# Nanobody substitutions against a Nocardioides PE domain-containing protein

The starting design was a 126-residue nanobody with no reliably predicted position on its target, a PE domain-containing protein from Nocardioides. All structures and outcomes here were computed, and binding was never measured.

Target sequence: MSGEVRVDPPSLRRLATELDDVITLLAAAQQSISDSDTQADAFSPSGQPLAYAFLGAIEYAGNDAYEQAAQVASIQRRLNRTADQWEEAEEASTVRVIR

Starting nanobody: DVQLVESGGGLVQAGGSLRVSCAASGRTYYLQTMGWFRQAPGKEREFVAAILLSDGSTYYADSVKGRFTISRDSAKNTVYLQMNSLKPEDTAVYYCAATESGSVAFIDRPLLYAYWGQGTQVTVSS

A model of the two together, with the target as the first chain:
């Protein structure tokens, strides 16, 4: 880890790429949630209402991980667009000067 | 902006083959994944296939494995879906999709894809 952090177009694009690791971690979290899934028939007859509540909570947690991954992908998109906008502003200034 | 334009759809007999293509234009440098989804009338959009543009790795829905092949050209701006051994249940509008994410974790989920084409109709008659 360097002792200096720079914010410039290449570093923004590198951060966007590194966010793929966050999406991968969210998938691992979703898998851990799915692995804890319990079949309704693993409960006694008197425990069936609890089984349905537990399965519902598991489904909700899995959907939350997926939605967070989509938000991370949106951040990746914004980082790349910001890098583009920075480069376009620099290019426009250079073209004006060269004329 | 990224724009995706599909082409190559049409009517084909069961057992036949069809190739659809998707041309990407605009700021395509940042695209990391391109893929195909399909939607039949009255059904939800279903993942078909995807390709990672960095290394060419491919991913398929179980329903199309062995029959469909996704590929790209050397410029990485166009992807193709070769559909062989077509069945009537393959009838759908086929959508090209793309994203700046290179993670495979949710590659089959539509919400991860930021860019979508208009779709091309594929009809398989019995």
């Amino acid at each position: 880890m360097s002792g200096e952090v720079r914010v410039d177009p290449p570093s923004l694009r590198r951060l966007a790429t590194e966010l793929d690791d966050v999406i991968t971690l969210l998938a691992a979290a979703q898998q851990s949630i799915s692995d804890s899934d319990t079949q309704a028939d693993a409960f006694s007859p008197s425990g069936q209402p609890l089984a349905y509540a537990f399965l519902g909570a598991i489904e909700y947690a899995g959907n939350d991980a997926y939605e967070q991954a989509a938000q991370v992908a949106s951040i990746q998109r914004r980082l790349n667009r910001t890098a583009d906008q920075w480069e376009e502003a620099e290019e426009a200034s250079t073209v004006r000067v060269i004329r | 902006d990224v724009q995706l334009v599909e082409s190559g759809g049409g009517l084909v007999q069961a057992g036949g083959s069809l190739r659809v293509s998707c041309a990407a234009s605009g700021r395509t440098y940042y695209l990391q994944t391109m893929g195909w989804f399909r939607q039949a009338p009255g059904k939800e959009r279903e993942f078909v296939a995807a390709i990672l543009l960095s290394d060419g790795s491919t991913y398929y829905a179980d329903s199309v494995k062995g029959r469909f092949t996704i590929s790209r050209d050397s410029a990485k701006n166009t992807v193709y879906l070769q559909m062989n051994s077509l069945k009537p249940e393959d009838t759908a509008v086929y959508y090209c999709a793309a994203t700046e994410s290179g993670s495979v974790a949710f590659i089959d989920r539509p919400l991860l894809y930021a860019y979508w084409g208009q779709g091309t109709q594929v009809t398989v008659s019995s």

Numbering is sequential along each chain, not by an antibody scheme. Each variant was made from the reference, the best nanobody so far, and only improvements were carried forward.

## Tyr115Leu

Tyr115, in the CDR3 loop, had no assignable contacts in the uncertain starting complex. The variant was predicted to bind better and became the reference. Leu115 made no consistent contact with the target, so any benefit was probably indirect.

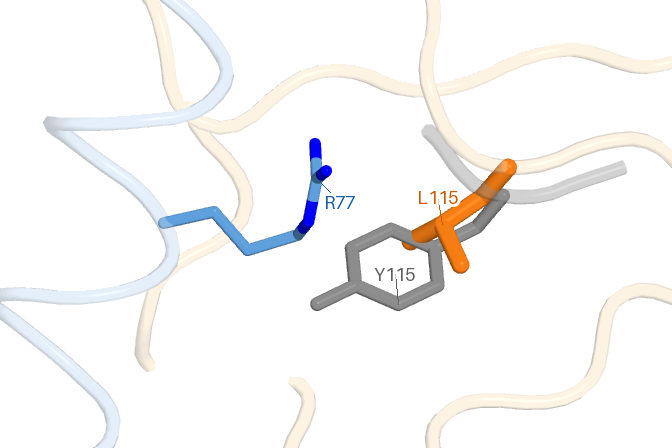
Tyr115Leu near target Arg77, with the old side chain gray, the new one orange and the target blue. The close-ups each come from a single predicted structure, whose polar contacts are dashed; the text goes by what most predictions agree on, which may be fewer bonds.

## Phe106Leu and Leu112Gln

In CDR3, Phe106 lay against target Ile23, Leu26, Ala27, Gln30, Tyr66 and Ala69, and Leu112 against target Tyr66, Ala69 and Ala70. Predicted binding hardly changed. Leu106 reached only target Ala27 and Gln112 only Ala69, a shrunken footprint that left the tolerance unexplained.

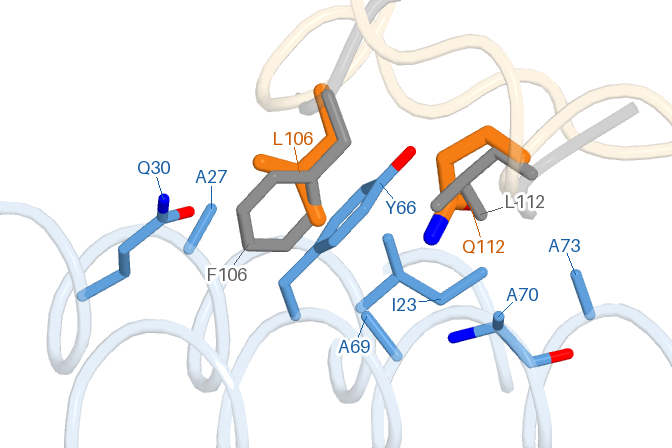
Phe106Leu and Leu112Gln with target Ile23, Ala27, Tyr66 and Ala69.

## Phe106Pro

Proline replaced the ring covering that largely nonpolar patch of target helices. This variant was predicted to bind far worse and could no longer be placed with confidence. Proline restricts the backbone and may have distorted CDR3.

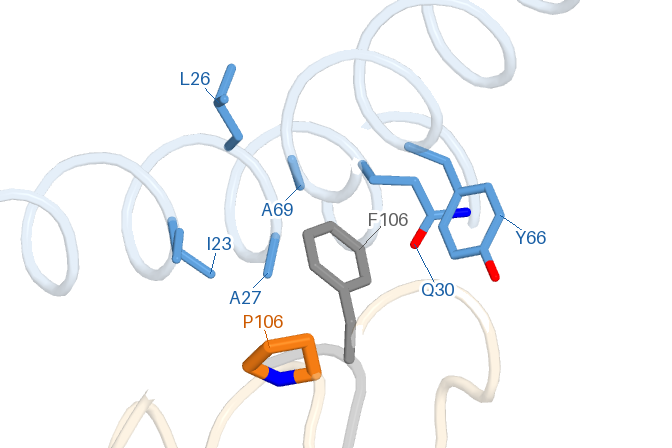
Phe106Pro with target Ile23, Leu26, Ala27, Gln30, Tyr66 and Ala69.

## Met34Thr

Met34, in CDR1, had no regular partner on the target. The prediction was for worse binding. Thr34 had no partner either, although binder Glu100 gained contacts with target Gln76 and Arg77. The contacts did not explain the decline; methionine may have supported the loops from within.

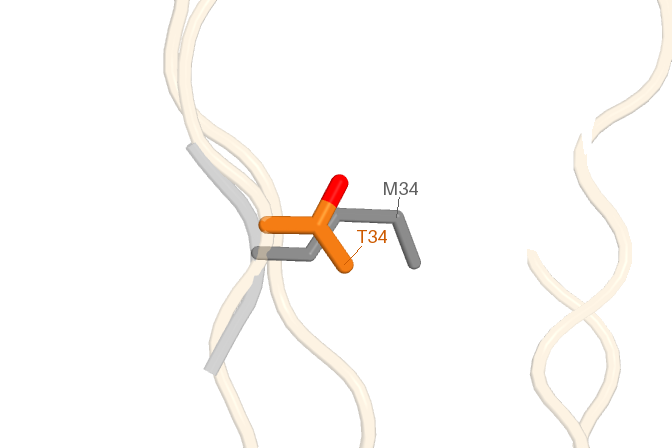
Met34Thr, with no target residue near enough to draw.

## Tyr29Asp and Ala105Tyr

Tyr29 in CDR1 grazed target Arg13, while Ala105 in CDR3 rested on target Ile23. The pair was predicted to bind worse. Asp29 held no contact, and Tyr105 lay on target Thr24 and Ala27. Binder Arg27 gained a salt bridge to target Glu87, but binder Ser103 lost target Asp20 and Thr24, suggesting a displaced CDR3.

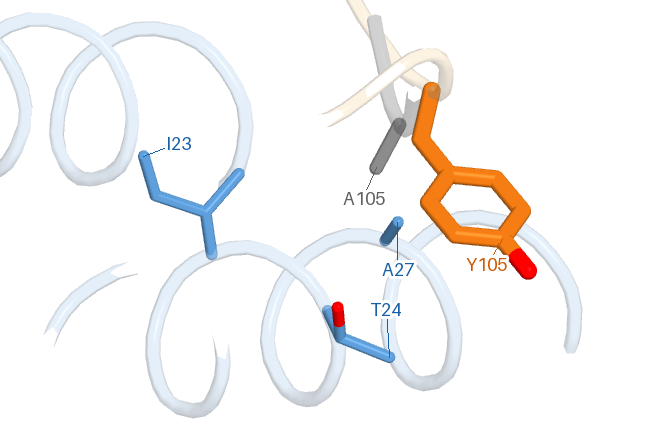
Ala105Tyr with target Ile23, Thr24 and Ala27.

## Ala105Tyr

The alanine on target Ile23 was next replaced alone. Worse binding was again predicted. Tyr105 met target Thr24 and Ala27, while binder Ser103 lost its hydrogen bond to Thr24 and binder Leu112 left target Tyr66 and Ala70. Tyrosine alone was thus unfavorable, probably because its bulk pushed neighboring residues away.

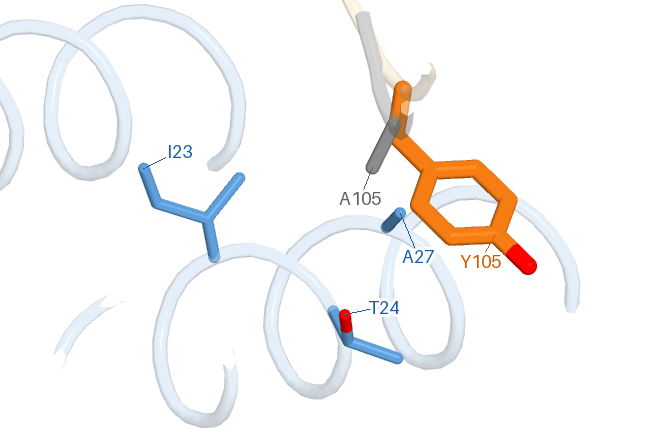
Ala105Tyr alone, beside target Ile23, Thr24 and Ala27.

## Tyr29Phe and Ser103Asn

Tyr29 only brushed target Arg13, whereas Ser103 in CDR3 touched target Asp20 and Ile23 and hydrogen-bonded to Thr24. The variant was predicted to bind worse, and its placement became uncertain. Asparagine may have fitted serine's niche poorly, though the substitutions were not separated.

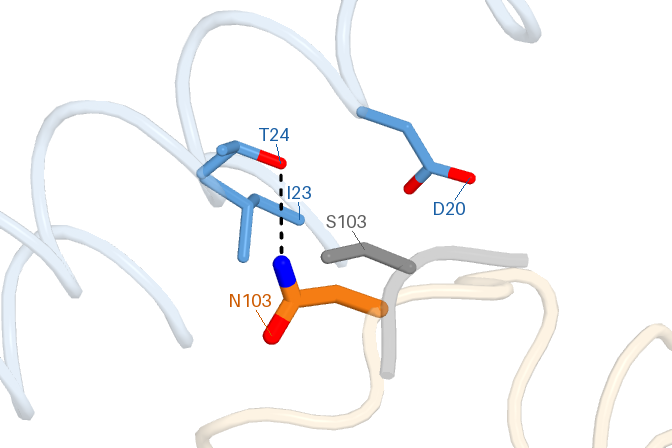
Ser103Asn with target Asp20, Ile23 and Thr24.

## Arg109Met and Leu112Gly

Both CDR3 residues leaned on target Tyr66, with Leu112 also covering Ala69 and Ala70. Binding was predicted to worsen. Met109 retained target Tyr66, but Gly112 made no lasting contact, and binder Phe106 lost target Leu26 and Gln30. Glycine's missing side chain and added flexibility were plausible causes, though not isolated.

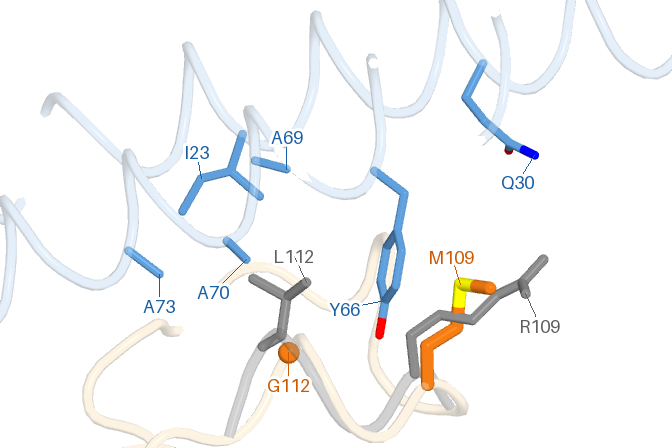
Arg109Met and Leu112Gly with target Tyr66, Ala69 and Ala70.

## Ser101Val and Leu112Met

In CDR3, Ser101 hydrogen-bonded to target Asp20, and Leu112 covered target Tyr66, Ala69 and Ala70. Predicted to bind better, this variant became the reference. Val101 nestled against target Ile23 and Ala73, and its backbone hydrogen-bonded to Gln76. Met112 kept leucine's partners and added Ile23. Together they probably buried more nonpolar surface.

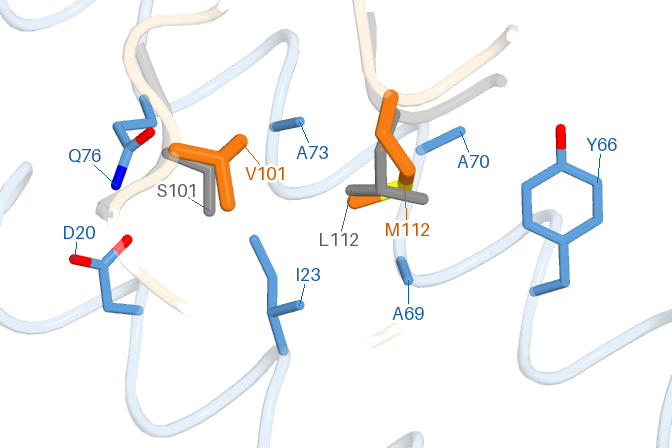
Ser101Val and Leu112Met with target Asp20, Ile23, Tyr66, Ala73 and Gln76.

## Tyr30Ser, Val101Thr and Arg109Tyr

Tyr30 in CDR1 engaged target Arg13, Asn80, Arg81 and Asp84. Val101 contacted target Ile23, Ala73 and Gln76, and Arg109 touched target Tyr66. The variant was predicted to bind about as well as the reference, which stayed. Ser30 touched target Asn80 and hydrogen-bonded to Arg81, Thr101 kept target Ile23 and hydrogen-bonded to Gln76, and Tyr109 kept Tyr66. Gains and losses may have cancelled.

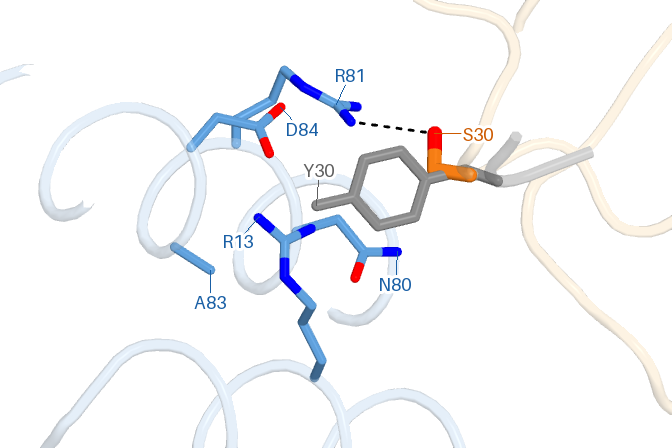
Tyr30Ser with target Arg13, Asn80, Arg81 and Asp84.

## Tyr29Ser, Tyr30Ser and Glu100Asp

Both CDR1 tyrosines hydrogen-bonded to target Asp84. Glu100 in CDR3 formed salt bridges with target Arg77 and Arg81 and a hydrogen bond with Asn80. Better binding was predicted, and all three substitutions entered the reference.

Ser29 skimmed target Arg13, while Ser30 hydrogen-bonded to target Arg77 and touched Asn80. Asp100 kept the links to Arg77 and Asn80 and also met target Gln76. Binder Arg27 gained salt bridges with target Glu87 and Glu91. The smaller side chains may jointly have let CDR1 settle against this acidic stretch of helix.

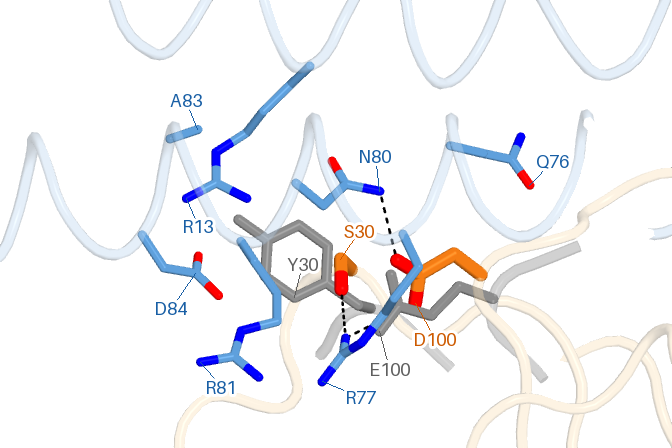
Tyr30Ser and Glu100Asp with target Gln76, Arg77, Asn80, Arg81 and Asp84.

## Phe106Tyr and Met112Leu

Phe106 now spanned target Leu26, Ala27, Gln30, Tyr66 and Ala69, and Met112 spanned target Ile23, Tyr66, Ala69 and Ala70. The binding prediction stayed level. Tyr106 exchanged target Leu26 for Ile23 and hydrogen-bonded to Gln30, while Leu112 kept methionine's partners. These conservative changes apparently preserved the packing.

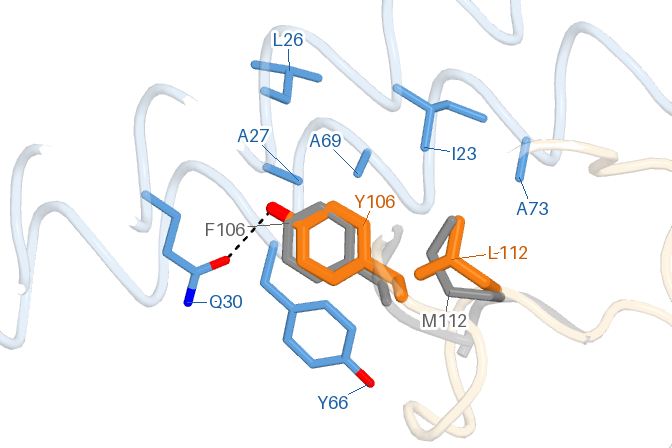
Phe106Tyr and Met112Leu with target Ile23, Leu26, Gln30 and Tyr66.

## Gly102Thr

The backbone of Gly102, in CDR3, hydrogen-bonded to target Asp20. With threonine, the nanobody was predicted to bind worse. Thr102 scarcely reached Asp20, and binder Ser103 lost its hold on target Asp20 and Thr24. A branched side chain probably did not suit the loop's close approach here.

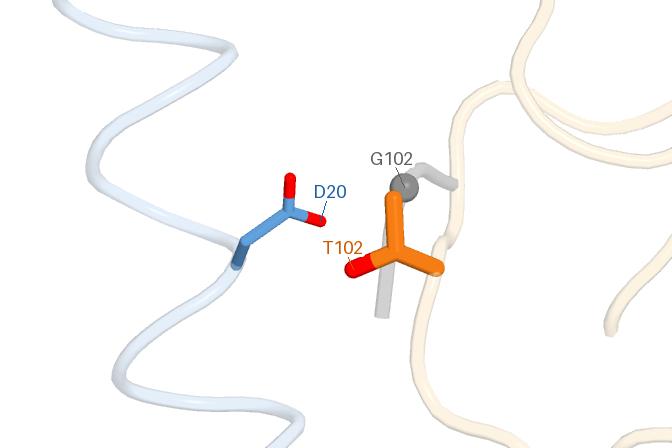
Gly102Thr beside target Asp20.

## Arg27Gly and Ser103Leu

Arg27 in CDR1 formed salt bridges with target Glu87, Glu88 and Glu91, despite the like charge of target Arg13 nearby. Ser103 touched target Asp20 and hydrogen-bonded to Thr24. Predicted binding was far worse, with no dependable placement. Removing the charge, the hydroxyl or both could have been responsible.

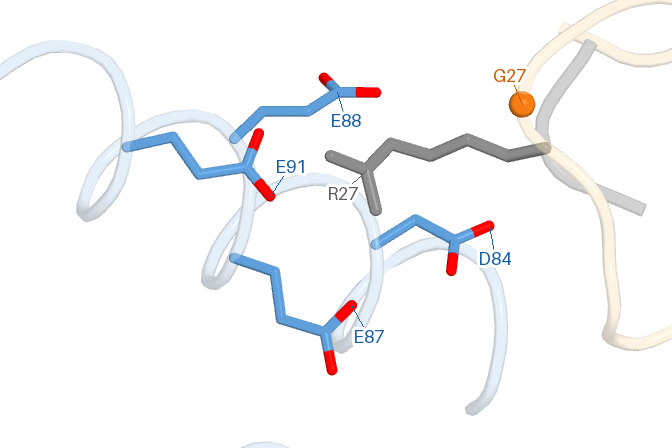
Arg27Gly, laid onto the earlier design's pose, with target Asp84, Glu87, Glu88 and Glu91.

## Ala105Ser

Ala105 sat against target Ile23. Serine left predicted binding essentially unchanged and was not kept. It held the same contact, and binder Ser103 also reached Ile23. Given the tyrosine result, size seemed more important here than polarity.

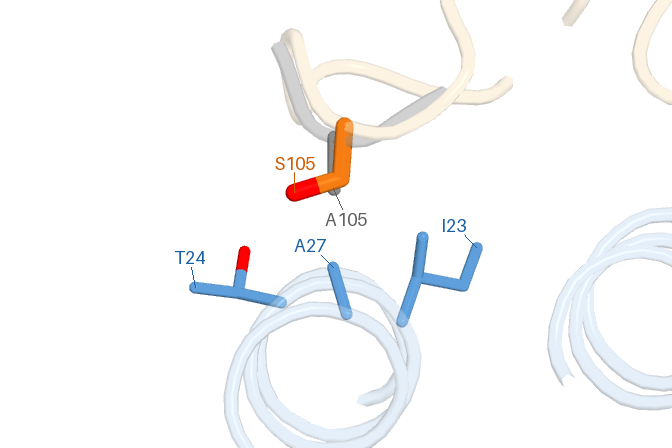
Ala105Ser with target Ile23, Thr24 and Ala27.

## Ser103Leu and Phe106Tyr

Ser103 held target Asp20 and Thr24, while Phe106 covered the patch around target Ala27 and Tyr66. This combination was predicted to bind far worse. Leu103 had no stable contact, whereas Tyr106 stayed on the patch, hydrogen-bonding to target Gln30 and the Leu26 backbone. Because Phe106Tyr had been tolerated alongside Met112Leu, losing the small, polar serine was the likelier cause.

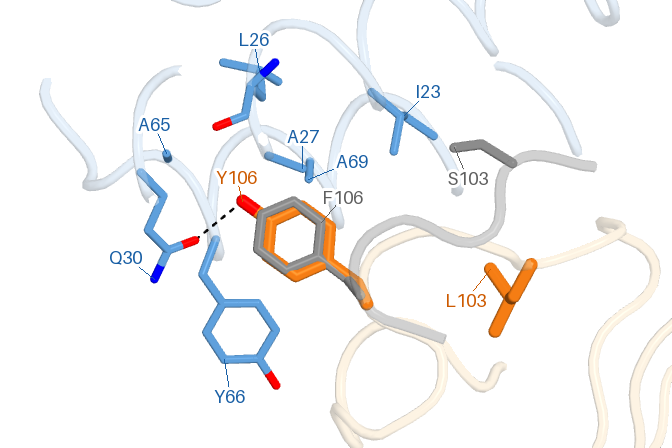
Ser103Leu and Phe106Tyr with target Ile23, Leu26, Ala27, Gln30 and Tyr66.

## Asp100Gln

Asp100 touched target Gln76, paired with the charge of Arg77 and hydrogen-bonded to Asn80. The neutral replacement was predicted to bind worse. Gln100 kept the Asn80 bond but lost the salt bridge, and binder Ser30 lost its hydrogen bond to target Arg77. A negative charge probably helped hold that arginine in place.

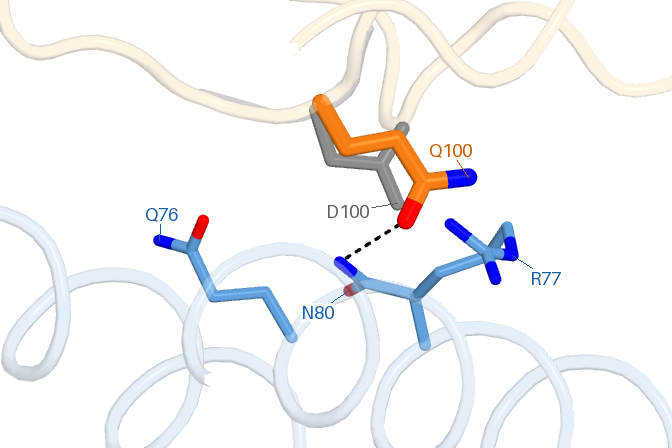
Asp100Gln with target Gln76, Arg77 and Asn80.

## The final design and what the predictions favored

The best design carried Tyr29Ser, Tyr30Ser, Glu100Asp, Ser101Val, Leu112Met and Tyr115Leu. It was predicted to bind far better than the start, through a confidently modelled interface on the target's helices.

Final nanobody: DVQLVESGGGLVQAGGSLRVSCAASGRTSSLQTMGWFRQAPGKEREFVAAILLSDGSTYYADSVKGRFTISRDSAKNTVYLQMNSLKPEDTAVYYCAATDVGSVAFIDRPLMYALWGQGTQVTVSS

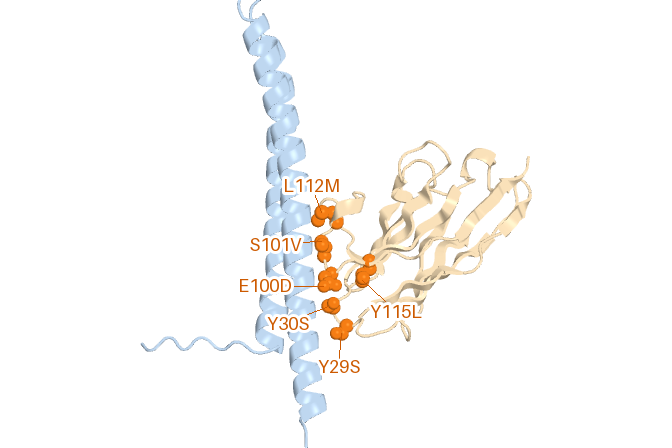
The final complex, with the target pale blue, the binder pale orange and side chains that differ from the start as orange spheres.

The predictions favored nonpolar cover over target Ile23, Ala27, Tyr66, Ala69, Ala70 and Ala73. Binder Val101, Phe106, Leu111 and Met112 supplied most of it, with some latitude: in combinations, threonine was tolerated at 101, leucine or tyrosine at 106, and leucine or glutamine at 112. Beside target Asp20, Ile23 and Thr24, small binder residues were preferred: glycine at 102, serine at 103 and alanine or serine at 105.

Along the target's charged stretch, the favored design placed an acid at binder position 100 opposite target Arg77, serines at 29 and 30, and binder Arg27 opposite target Glu87, Glu88 and Glu91.

Single substitutions argued against proline at binder position 106, tyrosine at 105, threonine at 34 or 102, and glutamine at 100. Larger residues at 103 and glycine at 27 or 112 also looked unfavorable, though they were tested only in combinations.